# Reading the interface between a minibinder and an archaeal UPF0033 protein

A binder at this site has to cover a nonpolar patch around a cysteine-proline loop while also meeting nearby helices that carry both acidic and basic side chains. The target is a UPF0033 domain-containing protein from Archaea, and its partner is a 67-residue minibinder. All structures and binding outcomes here are computed rather than measured.

Target sequence: MGEGVHRRLNLLGFLCPIPVHETRRVLEGVEEGEIIEVICDDPETLHDIPALCDRLNVELRGVEEQSGEYRFLIANVKLEM

Starting binder: SRFFREAARIPVPEGRALWERIARELLRRGDVAGQGRFVRILRRENPAAQDAIMDLLEIFSEWARRQ

The binder meets the target through helices 3 and 4. Each step makes substitutions in the best design so far, and they are kept only if predicted binding improves.

## Helices 3 and 4 across the site

Binder R43 forms salt bridges with target E44 and D48 and rests against H47, while binder F60 lies on target P17. What is the predicted binding outcome of R43→N with F60→N?

A large reduction. The variant cannot be placed reliably on the target. Asparagine has neither arginine's charge nor phenylalanine's nonpolar surface, so either loss could be responsible.

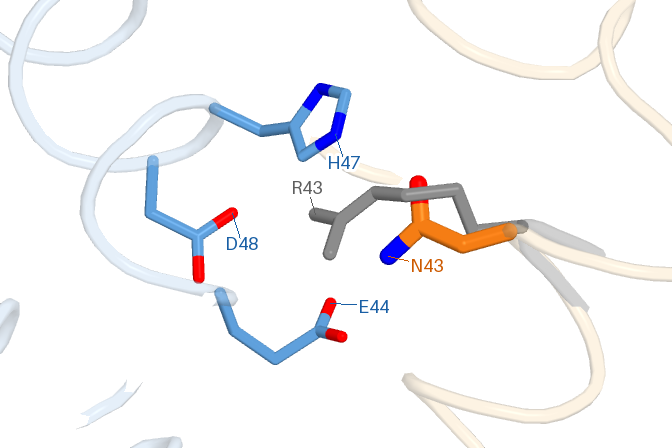
R43→N is overlaid on the earlier pose, with the old side chain gray, the new one orange, and target E44, H47 and D48 blue. The close-ups each come from a single predicted structure, whose polar contacts are dashed; some don't hold up in repeat predictions, and the text doesn't count them.

Binder G36 only grazes target C16 and P17, and binder F60 covers that same proline. Is binding predicted to be better with G36→F and F60→L?

No, far worse. No dependable complex emerges. Phenylalanine may crowd the loop where glycine leaves room, and leucine may cover the proline less fully.

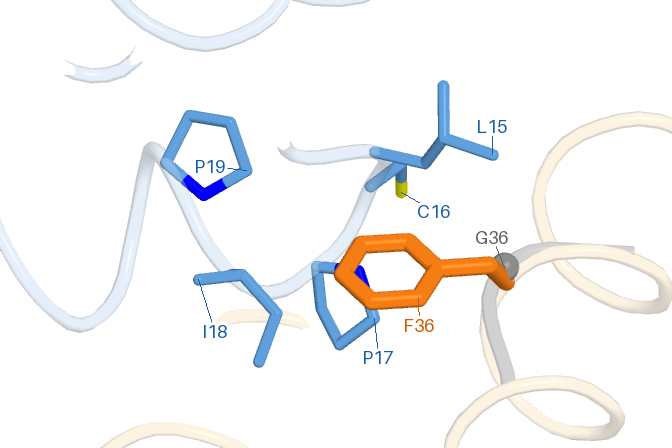
G36→F is overlaid on the earlier pose beside target C16, P17 and I18.

Binder D55 pairs with target R55, and binder E58 with target R24 and R55. Would D55→P with E58→L be a gain or a loss for modelled binding?

A large loss. The binding geometry is uncertain, but the substitutions remove acids facing arginines, and proline probably disturbs helix 4.

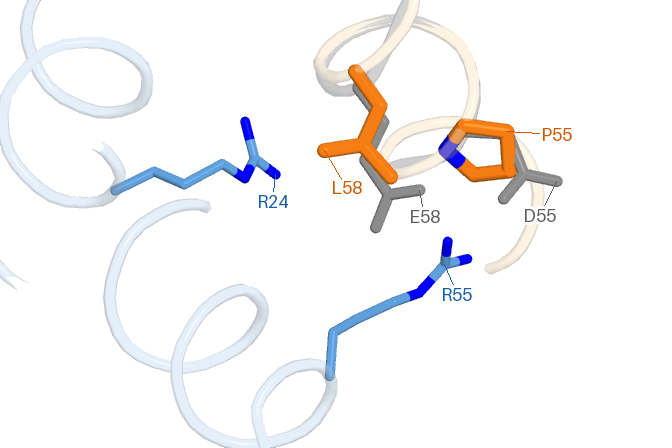
D55→P and E58→L are overlaid on the earlier pose near target R24 and R55.

Binder M54 nestles against target A51, L52 and R55, and binder R65 pairs with target E28 close to R24. Would M54→Y with R65→A be expected to mature affinity?

No, predicted affinity erodes. The new contacts cannot be read with confidence. A rigid ring may fit less well than flexible methionine, and alanine cannot form a salt bridge.

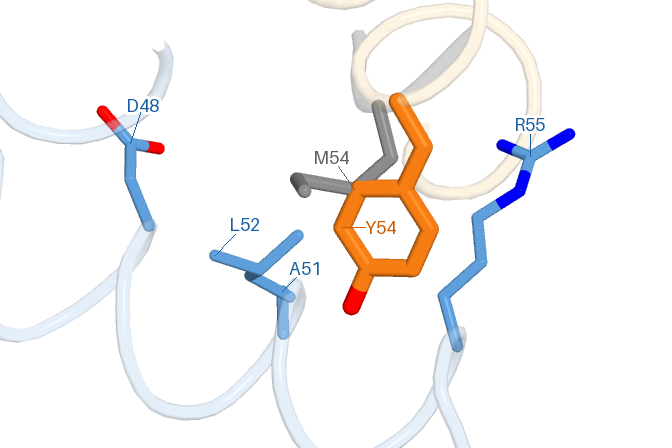
M54→Y appears among target D48, A51, L52 and R55.

## Around the cysteine-proline loop

Binder G36 and F60 both meet target P17, the glycine only lightly. Does G36→E with F60→Q give better predicted affinity than the best design so far has?

No, much poorer affinity. The binder finds no convincing placement. Polar groups may pay for shedding water at this nonpolar loop and get little in return.

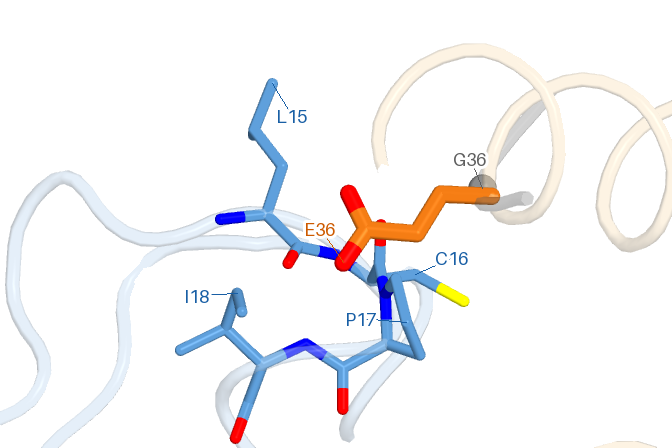
G36→E is overlaid on the earlier pose next to target C16, P17 and I18.

Binder V32 touches target I18, and binder G36 skims the adjoining loop. After V32→W and G36→W, is the binder predicted to attach better than before?

No, it attaches far less well in the prediction, with no trustworthy pose. The tryptophans may be too bulky to let helix 3 approach.

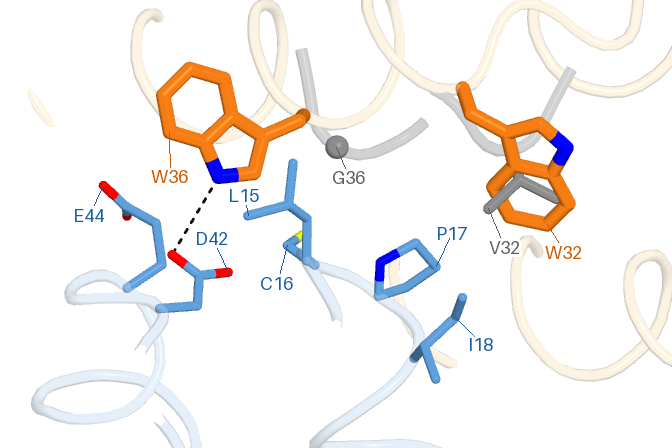
V32→W and G36→W appear with target C16, P17, I18 and E44.

## Along helix 4, with a detour to helix 1

Binder D55 makes a salt bridge with target R55. What is the computed binding outcome of D55→E?

A reduction. The pose becomes uncertain even though the charge is unchanged. Since this substitution stands alone, it suggests that aspartate's shorter reach matters here.

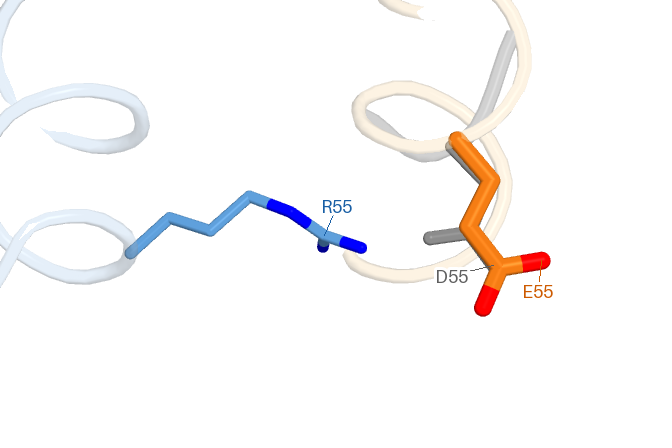
D55→E is shown beside target R55.

Binder L57 sits against target P17, V20 and D48, while binder D55 pairs with target R55. Is the binder expected to bind better with D55→Y and L57→K?

No, far worse. No reliable arrangement is found. Tyrosine gives up a charge pair, and lysine probably pushes a charge into a partly nonpolar contact.

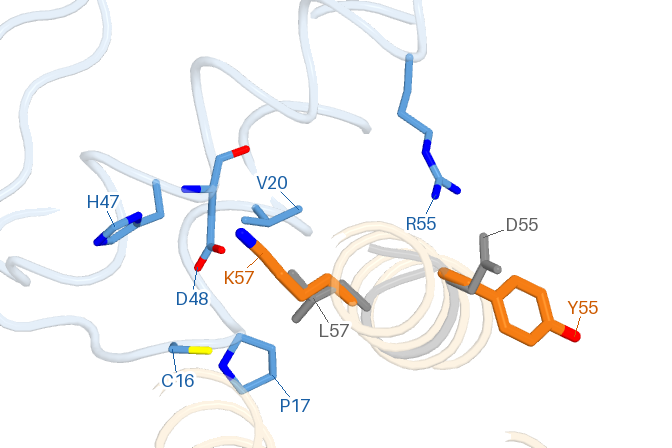
D55→Y and L57→K are overlaid on the earlier pose near target P17, V20, D48 and R55.

Binder S61 touches target H21, farther along helix 4 than the aspartate that pairs with target R55. Would D55→T with S61→Q be a predicted gain or loss?

A large loss. The new contacts are unresolved. The missing acid, glutamine's extra length, or both could be to blame.

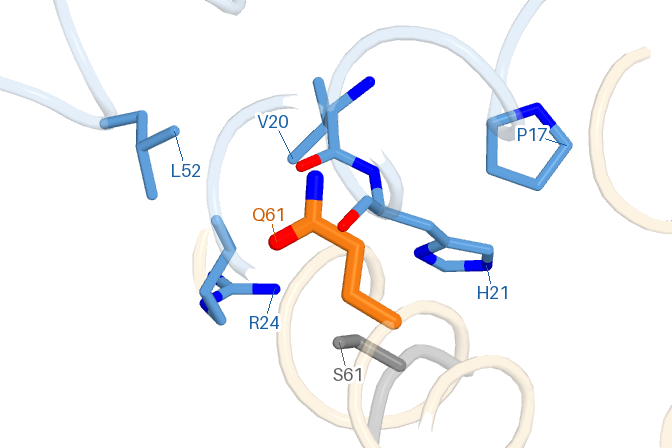
S61→Q is overlaid on the earlier pose near target V20, H21 and R24.

Binder R5, on helix 1, has no lasting contact with the target. Would R5→I be expected to mature affinity?

No, predicted affinity stays flat. I5 makes no steady contact either, which fits a position outside the interface. Binder S61 loses touch with target H21, at no evident cost.

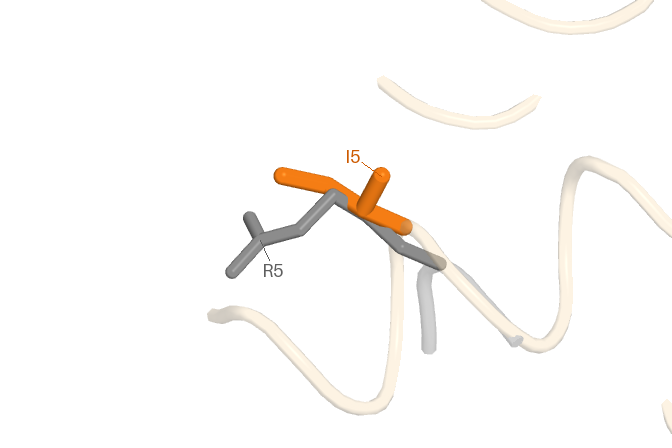
R5→I is shown with no target residue near enough to draw.

Binder R65 pairs with target E28 but lies near the like charge of target R24. Does R65→E give better computed affinity than the best design so far has?

No, about equal affinity. E65 pairs with R24 and now sits near the like charge of E28, so attraction and repulsion apparently trade places. Binder Q50 also comes to touch target A51.

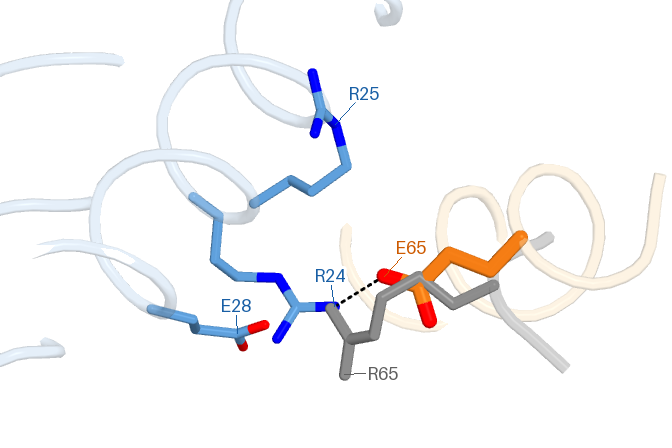
R65→E appears with target R24, R25 and E28.

Binder S61 rests against target H21. After S61→T, is the binder modelled to attach better?

No, less well, and its placement becomes doubtful. Threonine's branch next to the backbone may crowd the histidine or suit the helix poorly.

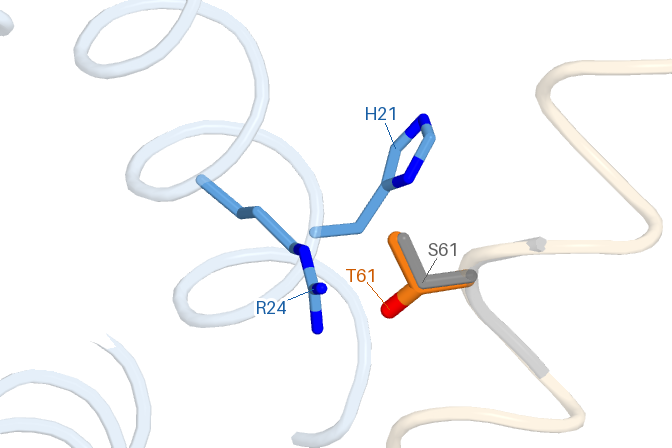
S61→T is shown beside target H21 and R24.

## The charged flanks and the proline between them

Binder R43 bridges to target E44 and D48, and binder F60 covers target P17. What is the predicted outcome of R43→H with F60→Y?

A large reduction in binding, with no credible pose. Histidine is shorter than arginine and mostly neutral, so it probably cannot hold the acids. Tyrosine's hydroxyl may add a penalty of its own.

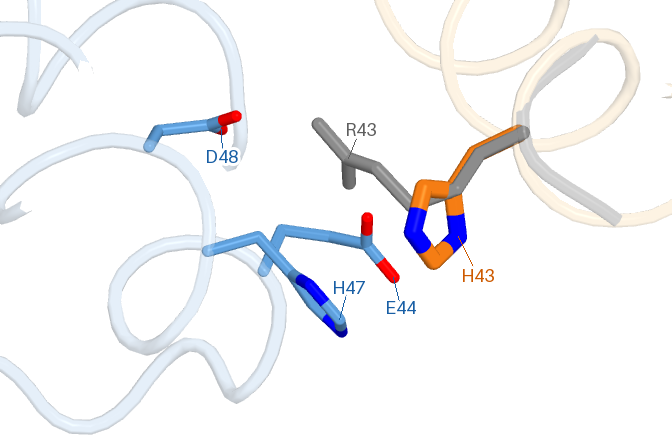
R43→H is overlaid on the earlier pose by target E44, H47 and D48.

Binder G36 brushes the target loop, and binder D51 holds target R55 through a salt bridge and a backbone hydrogen bond. Is binding computed to be better with G36→V and D51→E?

No, far worse. The complex is poorly defined. Every replacement of G36 has accompanied a large drop, which suggests tight space, although none has been made alone. The longer acid may also meet R55 less neatly.

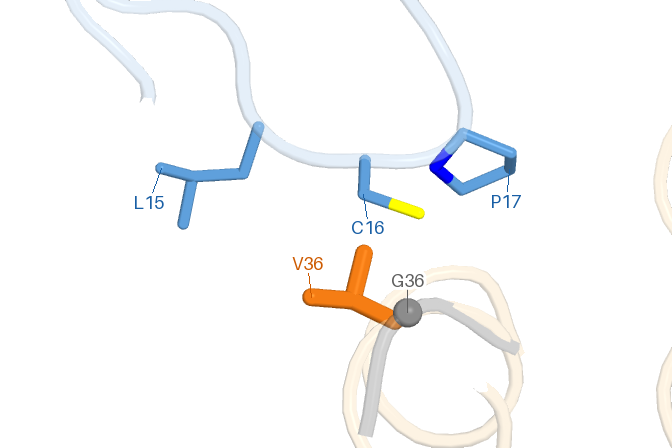
G36→V is overlaid on the earlier pose by target L15, C16 and P17.

Binder R5 lacks a steady target partner, and binder S61 leans on target H21. Would R5→E with S61→D be a gain or a loss for predicted binding?

A gain, and both substitutions are carried forward in the new best design so far. D61 keeps the H21 contact and adds a salt bridge with target R24, while E5 makes no steady contact. The bridge is a plausible explanation, but a contribution from the charge reversal at position 5 cannot be separated out.

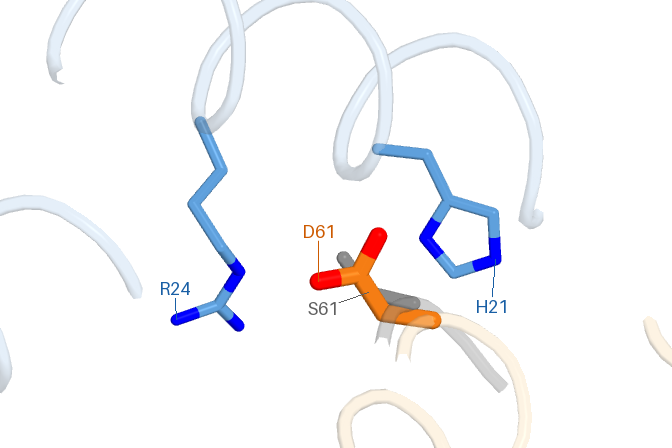
S61→D appears with target H21 and R24.

Binder F60 lies against target P17, and binder R65 pairs with target E28. Would F60→T with R65→K be expected to mature affinity?

No, predicted affinity erodes sharply. No firm pose remains. Lysine keeps the charge but changes its reach, and threonine removes the ring. Every variant lacking F60 has fared far worse, though always with a second substitution present.

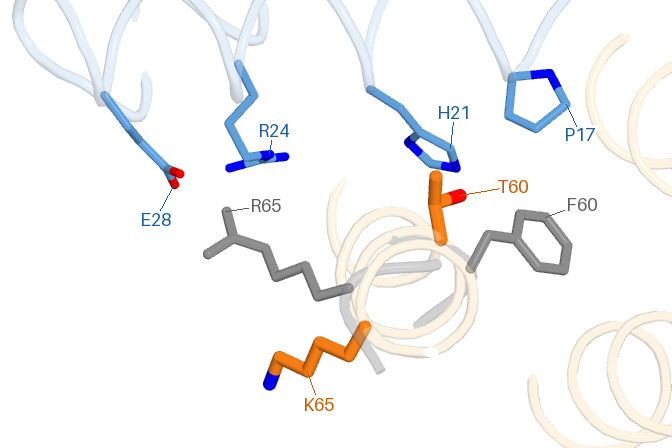
F60→T and R65→K are overlaid on the earlier pose near target P17, H21, R24 and E28.

Binder E58 now pairs with target R55, and binder D61 meets target H21 and R24. Does E58→M with D61→L give better modelled affinity than the best design so far has?

No, poorer affinity. L61 lies against target V20, H21 and R24, but M58 only grazes L52 and R55. Binder M54 and A64 pick up contacts with target D48 and H21 respectively, while binder D51 lets go of target R55 and binder L57 of target V20. The added packing apparently cannot repay the lost salt bridges.

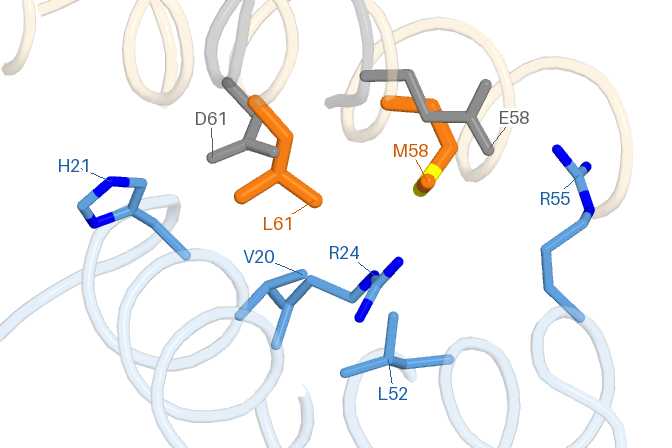
E58→M and D61→L appear among target V20, H21, R24, L52 and R55.

Binder L57 touches target P17, V20 and D48, and its neighbour E58 pairs with target R55. After L57→Y and E58→D, is the binder predicted to attach better?

No, about as before. Y57 keeps leucine's partners, reaches target C16 and hydrogen-bonds to D48, while D58 pairs with target R24 and R55. These richer contacts do not explain the flat result.

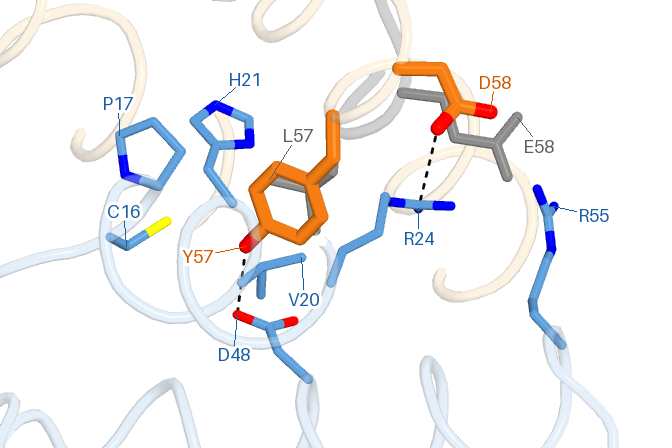
L57→Y and E58→D are shown with target C16, P17, V20, R24, D48 and R55.

Binder Q35, on helix 3, rests on target P17. What is the predicted binding outcome of Q35→F?

A large improvement, and the substitution is kept. F35 lies on the same proline. Binder V32 gains contact with target P17, binder R43 adds packing against target E44, and binder F60 reaches target I18, while binder D61 no longer packs against target H21. An aromatic face probably suits the proline ring better than a polar amide does.

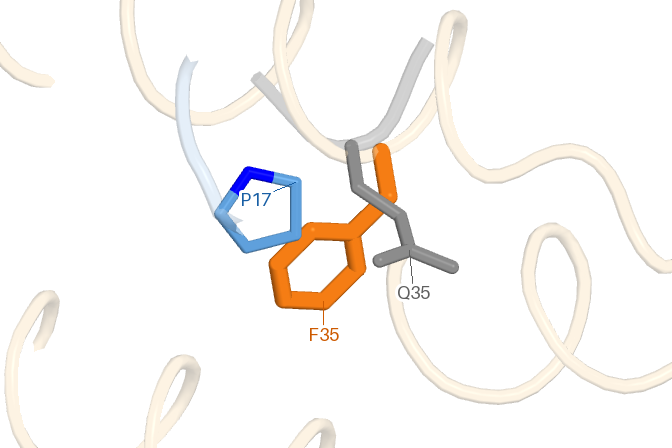
Q35→F is shown against target P17.

## The interface as a whole

The best design overall carries R5→E, Q35→F and S61→D, and is predicted to bind far better than the starting binder.

Final binder: SRFFEEAARIPVPEGRALWERIARELLRRGDVAGFGRFVRILRRENPAAQDAIMDLLEIFDEWARRQ

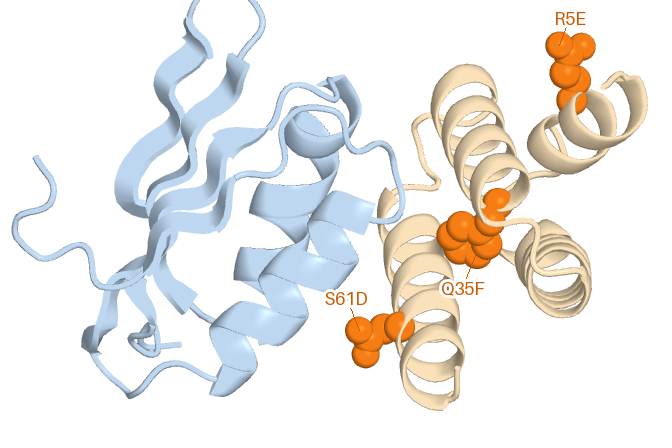
The final complex shows the target in pale blue and the binder in pale orange, with side chains that differ from the start as orange spheres.

The predictions favor nonpolar cover over target C16, P17 and I18, supplied by binder V32, F35, V39, L57 and F60. Phenylalanine at position 35 has the clearest support, because it is tested alone. Glycine appears the safest choice at position 36.

Around that patch, they favor complementary charges. Binder R43 faces target E44 and D48, binder D51, D55 and E58 gather around target R55, and binder D61 pairs with target R24 while hydrogen-bonding to H21. Flexible binder M54 covers target A51 and L52. Position 65 tolerates arginine or glutamate, and Y57 with D58 is a roughly neutral alternative.

They disfavor lengthening D55 to glutamate and placing threonine at position 61. Less certainly, since the evidence comes from paired substitutions, they also disfavor adding a side chain at position 36, replacing R43 or F60, putting tyrosine at 54, proline at 55 or lysine at 57, and trading the acids of helix 4 for nonpolar residues.